# Designing an antibody Fv against a DUF2750 protein

The target is a DUF2750 domain-containing protein from Ferrimonas.

Target sequence: MINMNTVSDTVKRFVDATFEGRGFWGLTKGDEWVICDSAQFENADVLPLWSSESAAREHCVEEWEEYEVAMIPLEDFFEIWLNELNQDGVLIGCDWQLSLDGEEIDAMELAKLYQA

Starting Fv, heavy chain (HC) and light chain (LC), each numbered sequentially: VH: DVQLQESGPSLVKPSQTLSLTCSVTGDSISSGYWSWIRKFPGNRLEYMGYVNDDDDTYYNPSLKSRISITRDTSKNQYYLDLNSVTTEDTATYYCANLLYDYWGQGTLVTVSA VL: DIVLTQSPATLSVTPGNSVSLSCRASQSVRISIHWYQQKSHESPRLLIKFAKYLQSGIPSRFSGSGSGTDFTLSINSVETEDFGMYFCQQYYDRTRTFGGGTKLEIK

Folding the sequences together gives this model.
Amino acid sequence: MINMNTVSDTVKRFVDATFEGRGFWGLTKGDEWVICDSAQFENADVLPLWSSESAAREHCVEEWEEYEVAMIPLEDFFEIWLNELNQDGVLIGCDWQLSLDGEEIDAMELAKLYQA
Amino acid sequence: DVQLQESGPSLVKPSQTLSLTCSVTGDSISSGYWSWIRKFPGNRLEYMGYVNDDDDTYYNPSLKSRISITRDTSKNQYYLDLNSVTTEDTATYYCANLLYDYWGQGTLVTVSA
Amino acid sequence: DIVLTQSPATLSVTPGNSVSLSCRASQSVRISIHWYQQKSHESPRLLIKFAKYLQSGIPSRFSGSGSGTDFTLSINSVETEDFGMYFCQQYYDRTRTFGGGTKLEIK
């Protein structure tokens, strides 16, 4: 059983909003998704995702101005993305602000928060 | 442990407003999506809607403009108002948070002359 | 609106036997079907999210399958505490429609 009291308020709100909205928003150019280096772990990648289209669109600036906002349906996350992200050790960035500092969480740990 | 408890009248007359309160303990309603669901005689369930942490609401179109869901974070309570009830609104009403499978015990409301 | 049709309406079973309960959606809901159990005078209890993901604390004799429009809840070796109502719910759109339910009763 996952104890929601051990996750940050940012992660809690991210989970609530993506569950209700049935998906995540990320930045793409063609088939290429934005990936960042982890601030916490050396040699780890982070897939930054947002709980709203508008939040993600605020990040289509500067080096990411050519990117478009794309939705990952929650169903696709569980059926397709989770296994790949886990196999590759890619973390999820949760509703990062423009400073690009923010919460990172293991994809399998994030997935457990929806199954509580 | 999180607990949800419905309270309000068990009998309401046609054309009146049905008003229910959900009291939440063990978790704060300042975040999340807080719902009302009802169960009609004959075991049919209907999702009625939610209020969330920005006071945004969703209301099932089947209830049209008759429904209002609001909250009071200082009391850790949220509310259902259903206007202009008829006998067809007789049901057991549940407050719930579906993501976490939190449910109240349900309260039967009978609409009768 | 998405309509969920559950069948059969009533299913009689002797404890120890296995059963399958059907839920059919009027349009594709992909994997966004949740299953609930509700016993007399109790609140609903979530069994399965997203067609097949068993919730914490639910016995492994429960399982779910399906995608698109046809979904099944299976109970292997039914126990006496399993009798009651079973509902599917779509989580594909905000209307969150429930099926009409299947009553599981002792034969």
């Amino acid at each position: 059983m996952i104890n929601m009291n051990t996750v940050s308020d940012t992660v809690k709100r991210f989970v609530d909003a993506t569950f209700e909205g049935r998906g995540f928003w990320g930045l793409t150019k063609g088939d290429e998704w934005v990936i960042c280096d982890s601030a916490q772990f050396e040699n780890a990648d982070v897939l930054p995702l947002w709980s709203s289209e508008s939040a993600a669109r605020e990040h289509c600036v500067e080096e990411w101005e050519e990117y478009e906002v794309a939705m990952i349906p929650l169903e696709d996350f569980f059926e397709i993305w989770l296994n790949e992200l886990n196999q590759d050790g890619v973390l999820i960035g949760c509703d990062w602000q423009l400073s690009l500092d923010g919460e990172e969480i293991d994809a399998m740990e994030l997935a457990k928060l929806y199954q509580a | 442990d999180v607990q949800l408890q419905e309270s309000g009248p068990s009998l309401v007359k046609p054309s009146q407003t049905l008003s229910l309160t959900c009291s939440v303990t063990g978790d704060s309603i300042s975040s999340g999506y807080w719902s009302w669901i009802r169960k009609f005689p004959g075991n049919r369930l209907e999702y009625m809607g939610y209020v969330n942490d920005d006071d945004d609401t969703y209301y099932n179109p089947s209830l049209k403009s008759r429904i209002s869901i609001t909250r009071d974070t200082s009391k850790n309570q949220y509310y259902l108002d259903l206007n202009s009830v008829t006998t067809e609104d007789t049901a057991t009403y549940y407050c719930a948070n579906l993501l976490y499978d939190y449910w109240g015990q349900g309260t039967l409301v009978t609409v009768s002359a | 609106d998405i309509v969920l049709t559950q069948s059969p309406a009533t299913l009689s079973v002797t404890p120890g036997n296995s059963v399958s309960l059907s839920c059919r959606a009027s349009q594709s809901v992909r994997i966004s079907i949740h299953w609930y159990q509700q016993k007399s005078h109790e609140s609903p209890r979530l069994l399965i999210k997203f067609a097949k993901y068993l919730q914490s604390g639910i016995p492994s004799r429960f399982s779910g399958s399906g995608s698109g429009t046809d979904f099944t809840l299976s109970i292997n070796s039914v126990e006496t505490e399993d009798f009651g109502m079973y509902f599917c719910q779509q989580y594909y759109d905000r209307t969150r429609t429930f099926g009409g339910g299947t009553k599981l009763e002792i034969k």

All structures and binding effects here are predicted by computation, with no experimental measurements behind them.

## The light-chain loops

Step 1 makes the mutation LC Arg94Lys, and predicted affinity is essentially unchanged. Both side chains only graze target Glu20, so the swap keeps the charge and risks little. LC Gln55 gains a hydrogen bond to the target Ala116 backbone, without evident benefit. The starting design remains the parent, the running best on which each step builds.

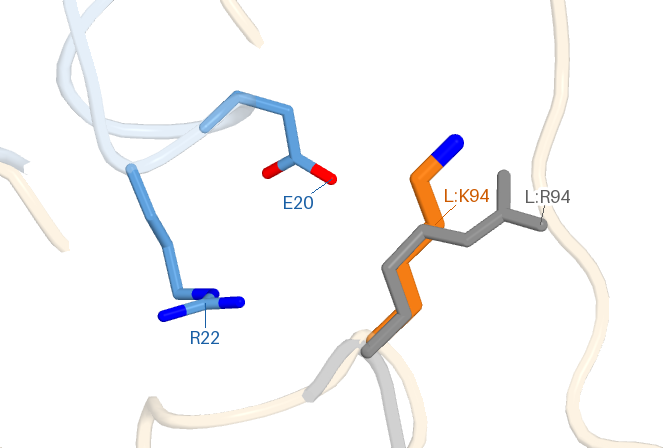
LC Arg94Lys near target Glu20 and Arg22, with the old side chain gray, the new one orange and target residues blue. In every panel, a dashed line is a polar contact in that particular model; the description keeps to bonds found in a majority of the models.

In step 2, LC Arg30Tyr is predicted to diminish binding. The arginine lies against target Glu75 and forms salt bridges with Asp76 and Glu79, while the mutant cannot be placed reliably. This acidic patch probably needs the positive charge that tyrosine lacks.

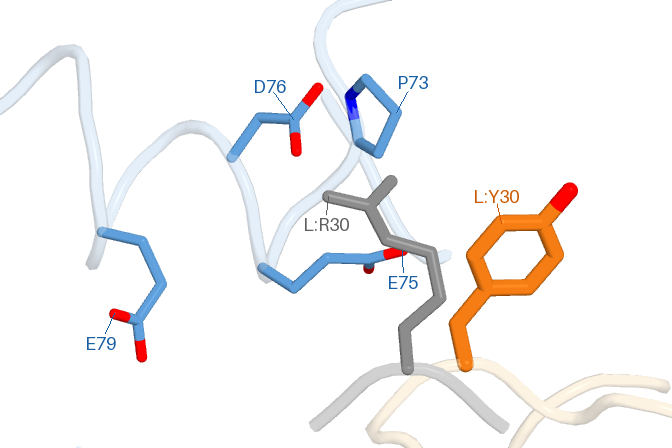
LC Arg30Tyr beside target Glu75, Asp76 and Glu79.

Step 3 tries LC Tyr91Trp, which performs about as well as the parent in silico. Either ring rests on target Phe19, but LC His34 loses that contact and LC Arg30 lets go of target Glu75 and Glu79. A larger ring brings no net gain, and the parent stays.

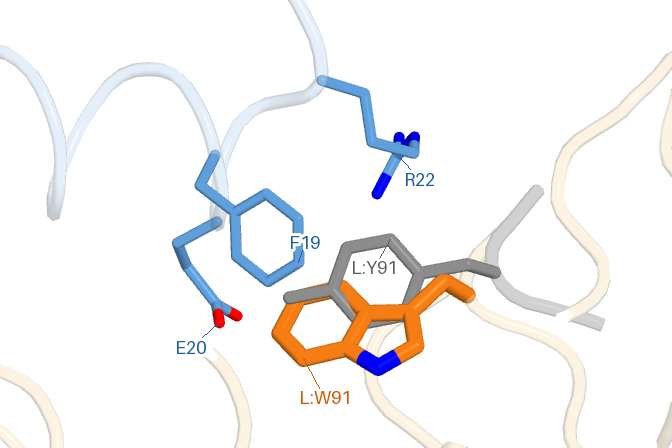
LC Tyr91Trp with target Phe19, Glu20 and Arg22.

With LC Gln55Tyr in step 4, the modelled interface deteriorates. Glutamine sits against target Gln115, near the end of the chain, whereas tyrosine leaves the binding mode uncertain. A flexible polar side chain may fit this edge better than a rigid ring.

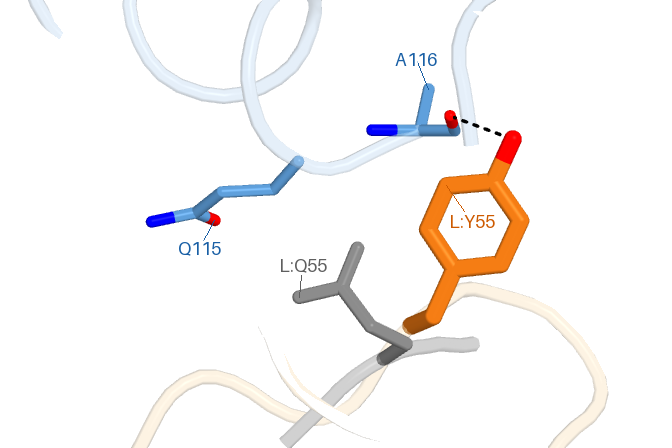
LC Gln55Tyr near target Gln115 and Ala116.

Step 5 introduces LC Ile31Asp, and predicted affinity decreases. Isoleucine lies along target Glu75 and Glu79; with aspartate, no dependable complex emerges. The likely cost is twofold: lost nonpolar surface and a negative charge facing two others.

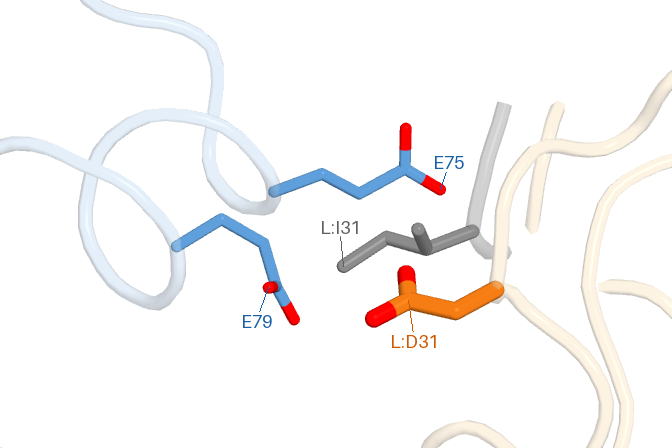
LC Ile31Asp facing target Glu75 and Glu79.

## The heavy-chain contacts and the interface edge

HC Leu99Ile, in step 6, underperforms in silico. Leucine in CDR-H3 nestles against target Asp16, Phe19 and Tyr114, yet its isomer yields no trustworthy placement. Isoleucine branches closer to the backbone, which suggests that shape matters here as well as hydrophobicity.

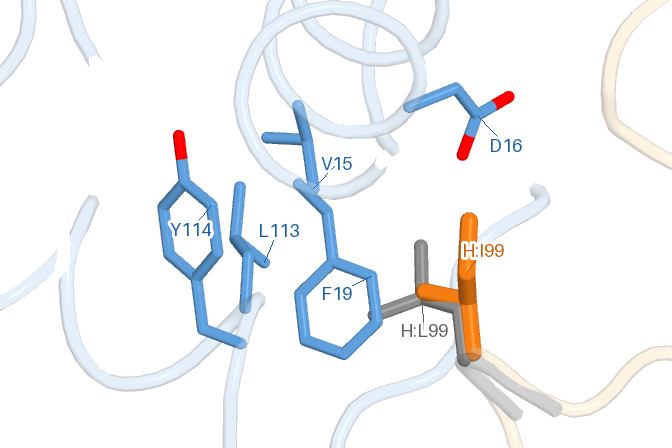
HC Leu99Ile among target Val15, Asp16, Phe19 and Tyr114.

Step 7 tests HC Tyr100Trp, and the modelled interface deteriorates. Tyrosine touches target Met4 and hydrogen-bonds to Asp16. The mutant's position is unresolved, perhaps because tryptophan cannot offer the aspartate a donor in the same place.

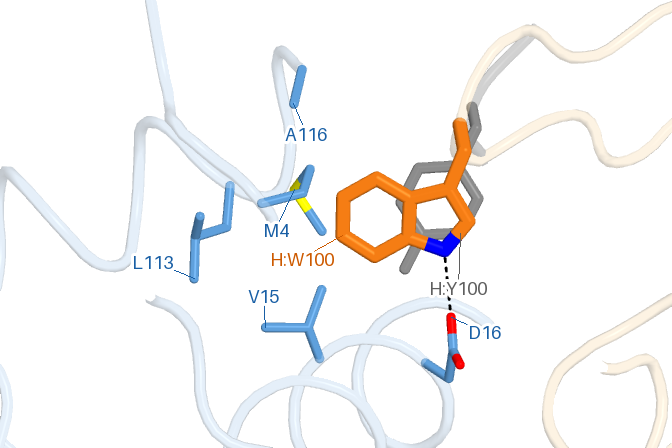
HC Tyr100Trp near target Met4 and Asp16.

Step 8 combines LC Ser32Ile + LC Gln55Ile, and predicted affinity decreases. The serine hydrogen-bonds to target Glu75 and the glutamine contacts target Gln115; the double mutant has no well-defined pose. Two polar side chains become nonpolar at once, so neither can be singled out.

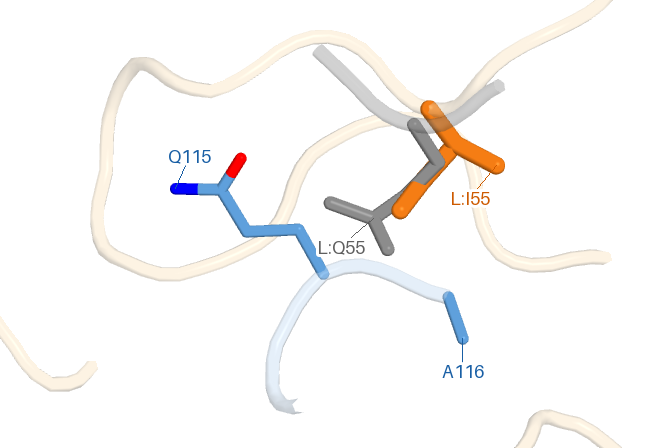
LC Gln55Ile, overlaid on the parent's pose, near target Gln115 and Ala116.

In step 9, HC Gly32Ser is predicted to diminish binding. Glycine only brushes target Asp16, so the contacts do not explain why the mutant fails to dock convincingly. There may be no room for a side chain, or the loop may need glycine's backbone freedom.

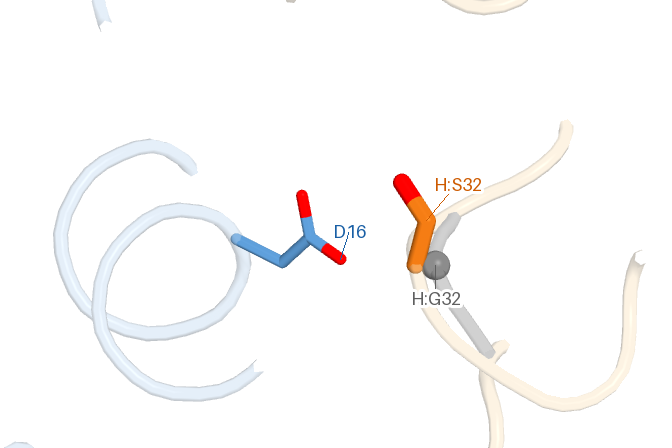
HC Gly32Ser beside target Asp16.

Step 10 brings HC Leu99Gly, which underperforms in silico and gives no reliable arrangement of the complex. Removing the side chain that meets target Asp16, Phe19 and Tyr114 plausibly leaves a cavity. The parent is still the starting design.

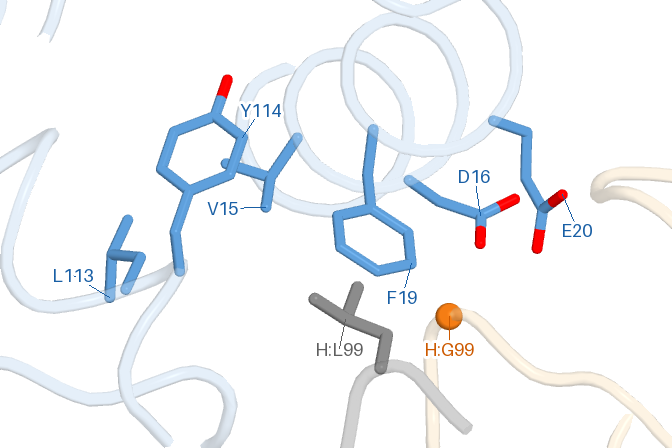
HC Leu99Gly with target Val15, Asp16, Phe19 and Tyr114.

## Around target Arg22 and Asp16

In step 11, LC Tyr91Asp is predicted to boost binding greatly. Where tyrosine rested on target Phe19, aspartate engages target Arg22 through packing, a salt bridge and a backbone hydrogen bond. LC Tyr92 gives up its own backbone bond to Arg22 and settles against target Glu75, while LC Gln55 bonds to the target Ala116 backbone. LC His34 and LC Phe50 both lose target Phe19.

Since tryptophan made no difference here, pairing with the arginine appears more valuable than aromatic packing. Compare step 5, where the same amino acid faced acidic neighbors. This design becomes the parent.

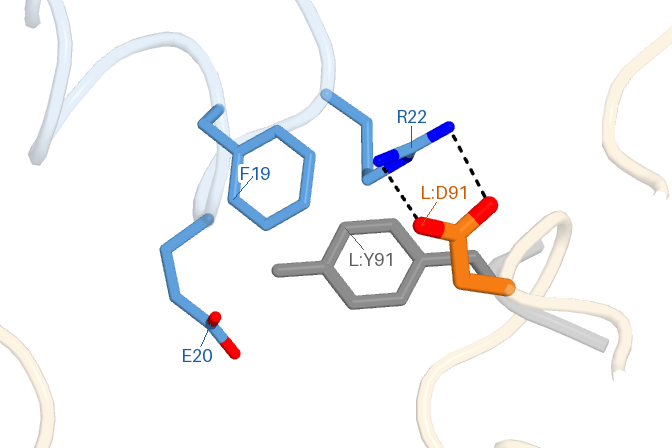
LC Tyr91Asp with target Phe19, Glu20 and Arg22.

Step 12 pairs HC Tyr100Arg + HC Asp101Asn, and predicted affinity increases. Arginine keeps the contact with target Met4 and replaces the hydrogen bond to Asp16 with a salt bridge, although it comes close to the like-charged target Lys12. HC Asp101 only skimmed target Ala116, and asparagine makes no lasting contact.

Elsewhere, the HC Gly32 backbone bonds to target Asp16, LC Lys49 shifts from target Phe19 to Gln115, and LC Phe50 gains target Tyr114 as HC Leu99 loses it. The LC Gln55 bond to target Ala116 disappears. A more positive loop plausibly suits Asp16, but neither mutation is tested alone. Both enter the parent.

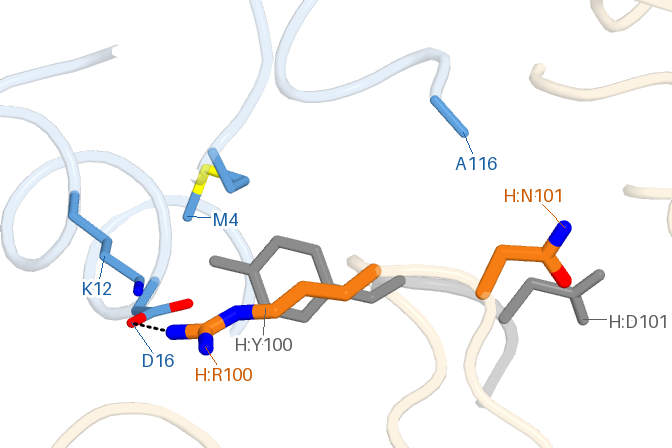
HC Tyr100Arg + HC Asp101Asn near target Met4, Lys12, Asp16 and Ala116.

With LC Ser32Tyr + LC Arg96Asn in step 13, the modelled interface deteriorates sharply. The serine now hydrogen-bonds to both target Arg22 and Glu75, and the arginine forms a salt bridge with target Glu20. No credible pose survives the changes. Crowding at one site, lost charge at the other, or both could be responsible.

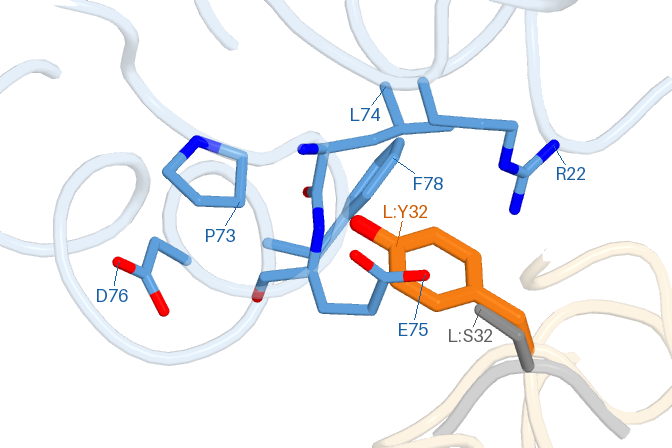
LC Ser32Tyr, overlaid on the parent's pose, near target Arg22, Glu75 and Phe78.

Step 14 makes HC Leu99Trp, and predicted affinity decreases steeply. In this parent, leucine fits against target Val15, Asp16 and Phe19, while the tryptophan variant cannot be positioned with any certainty. Larger, smaller and differently branched replacements have all fared worse, pointing to a close steric fit.

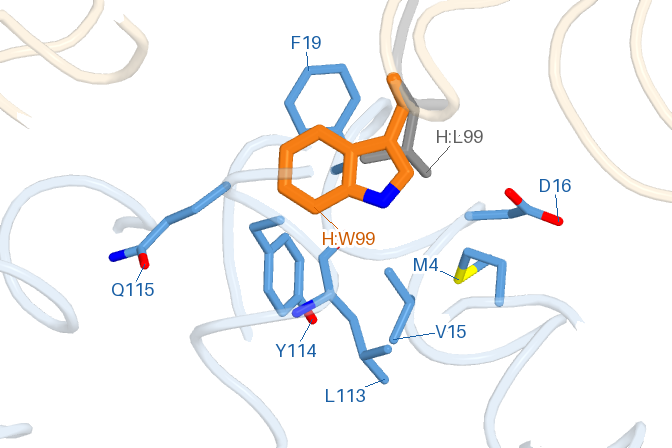
HC Leu99Trp, overlaid on the parent's pose, among target Val15, Asp16, Phe19 and Tyr114.

## The loops around target Glu20

LC Thr95Pro, in step 15, outperforms the parent by a wide margin in silico. Neither residue makes a steady contact with the target. However, neighboring LC Arg94 gains a salt bridge with target Glu20, HC Tyr33 picks up target Ala17, and LC Phe50 regains target Phe19, while HC Arg100 leaves target Met4. Proline restricts the backbone and is common here in kappa light chains, so it may hold CDR-L3 in a favorable shape. The mutation is carried forward.

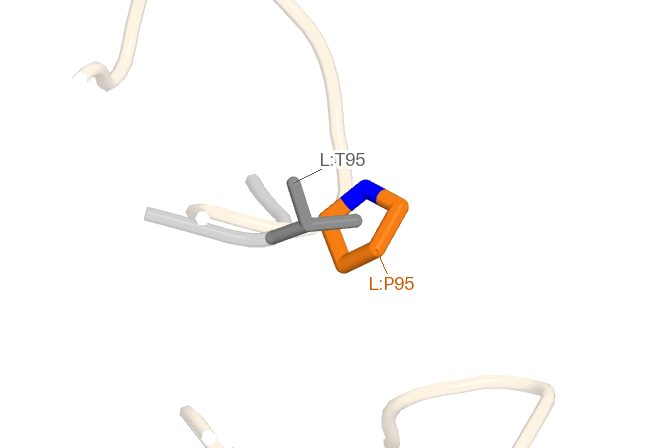
LC Thr95Pro, with no target residue near enough to be drawn.

In step 16, HC Tyr33Lys is predicted to diminish binding severely. The ring covers target Asp16, Ala17 and Glu20, and lysine leaves the docking in doubt. Despite the two nearby acids, a flexible positive side chain apparently cannot substitute for a flat surface.

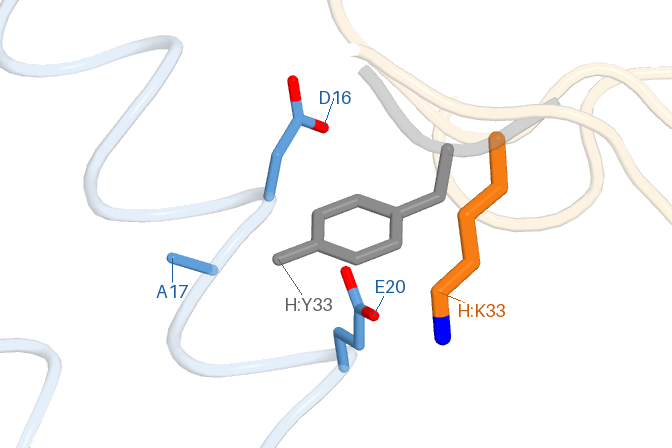
HC Tyr33Lys facing target Asp16, Ala17 and Glu20.

Step 17 tries HC Tyr33His, and predicted affinity holds roughly level. Histidine keeps only the packing against target Glu20. Read alongside the lysine result, this suggests that having a ring matters more than its full reach. The parent keeps tyrosine.

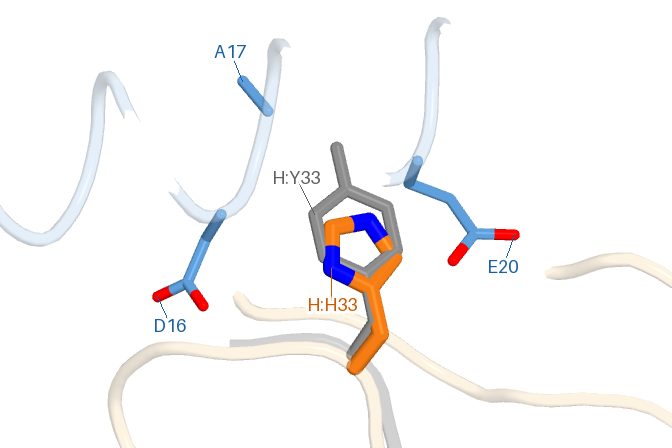
HC Tyr33His facing target Asp16, Ala17 and Glu20.

## The whole interface

The best design comes from step 15 and carries LC Tyr91Asp + HC Tyr100Arg + HC Asp101Asn + LC Thr95Pro. It far outperforms the starting design in silico, and its interface is modelled with confidence.

Final Fv: VH: DVQLQESGPSLVKPSQTLSLTCSVTGDSISSGYWSWIRKFPGNRLEYMGYVNDDDDTYYNPSLKSRISITRDTSKNQYYLDLNSVTTEDTATYYCANLLRNYWGQGTLVTVSA VL: DIVLTQSPATLSVTPGNSVSLSCRASQSVRISIHWYQQKSHESPRLLIKFAKYLQSGIPSRFSGSGSGTDFTLSINSVETEDFGMYFCQQDYDRPRTFGGGTKLEIK

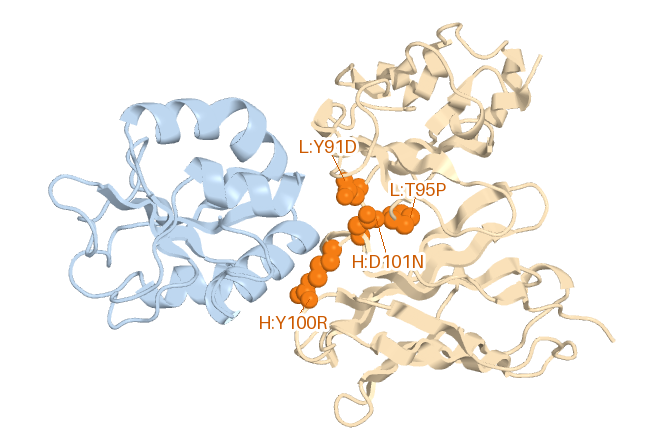
The final complex, with the target pale blue, the binder pale orange and side chains that differ from the start shown as orange spheres.

The predictions favor charges matched to their local partners: LC Asp91 for target Arg22, LC Arg30 for target Asp76 and Glu79, and LC Arg94 and LC Arg96 for target Glu20. HC Arg100 meets target Asp16, though its benefit is seen only together with HC Asn101. The final model also pairs HC Asp27 with target Lys12, and HC Asp53 and HC Asp54 with target Arg13, but no step tests these.

Between the charges, the models favor fitted packing: leucine at HC 99 against target Val15 and Phe19, a tyrosine or histidine ring at HC 33, and isoleucine at LC 31. LC Phe50, never varied, spans target Phe19, Leu74, Phe78 and Tyr114. Glycine at HC 32, proline at LC 95 and glutamine at LC 55 are preferred, as probably is a small polar residue at LC 32.

The predictions argue against placing an acid beside target Glu75 and Glu79, removing the charge at LC 30, reshaping HC Leu99, or putting lysine at HC 33. Nowhere in these steps does a bulkier aromatic side chain increase predicted affinity.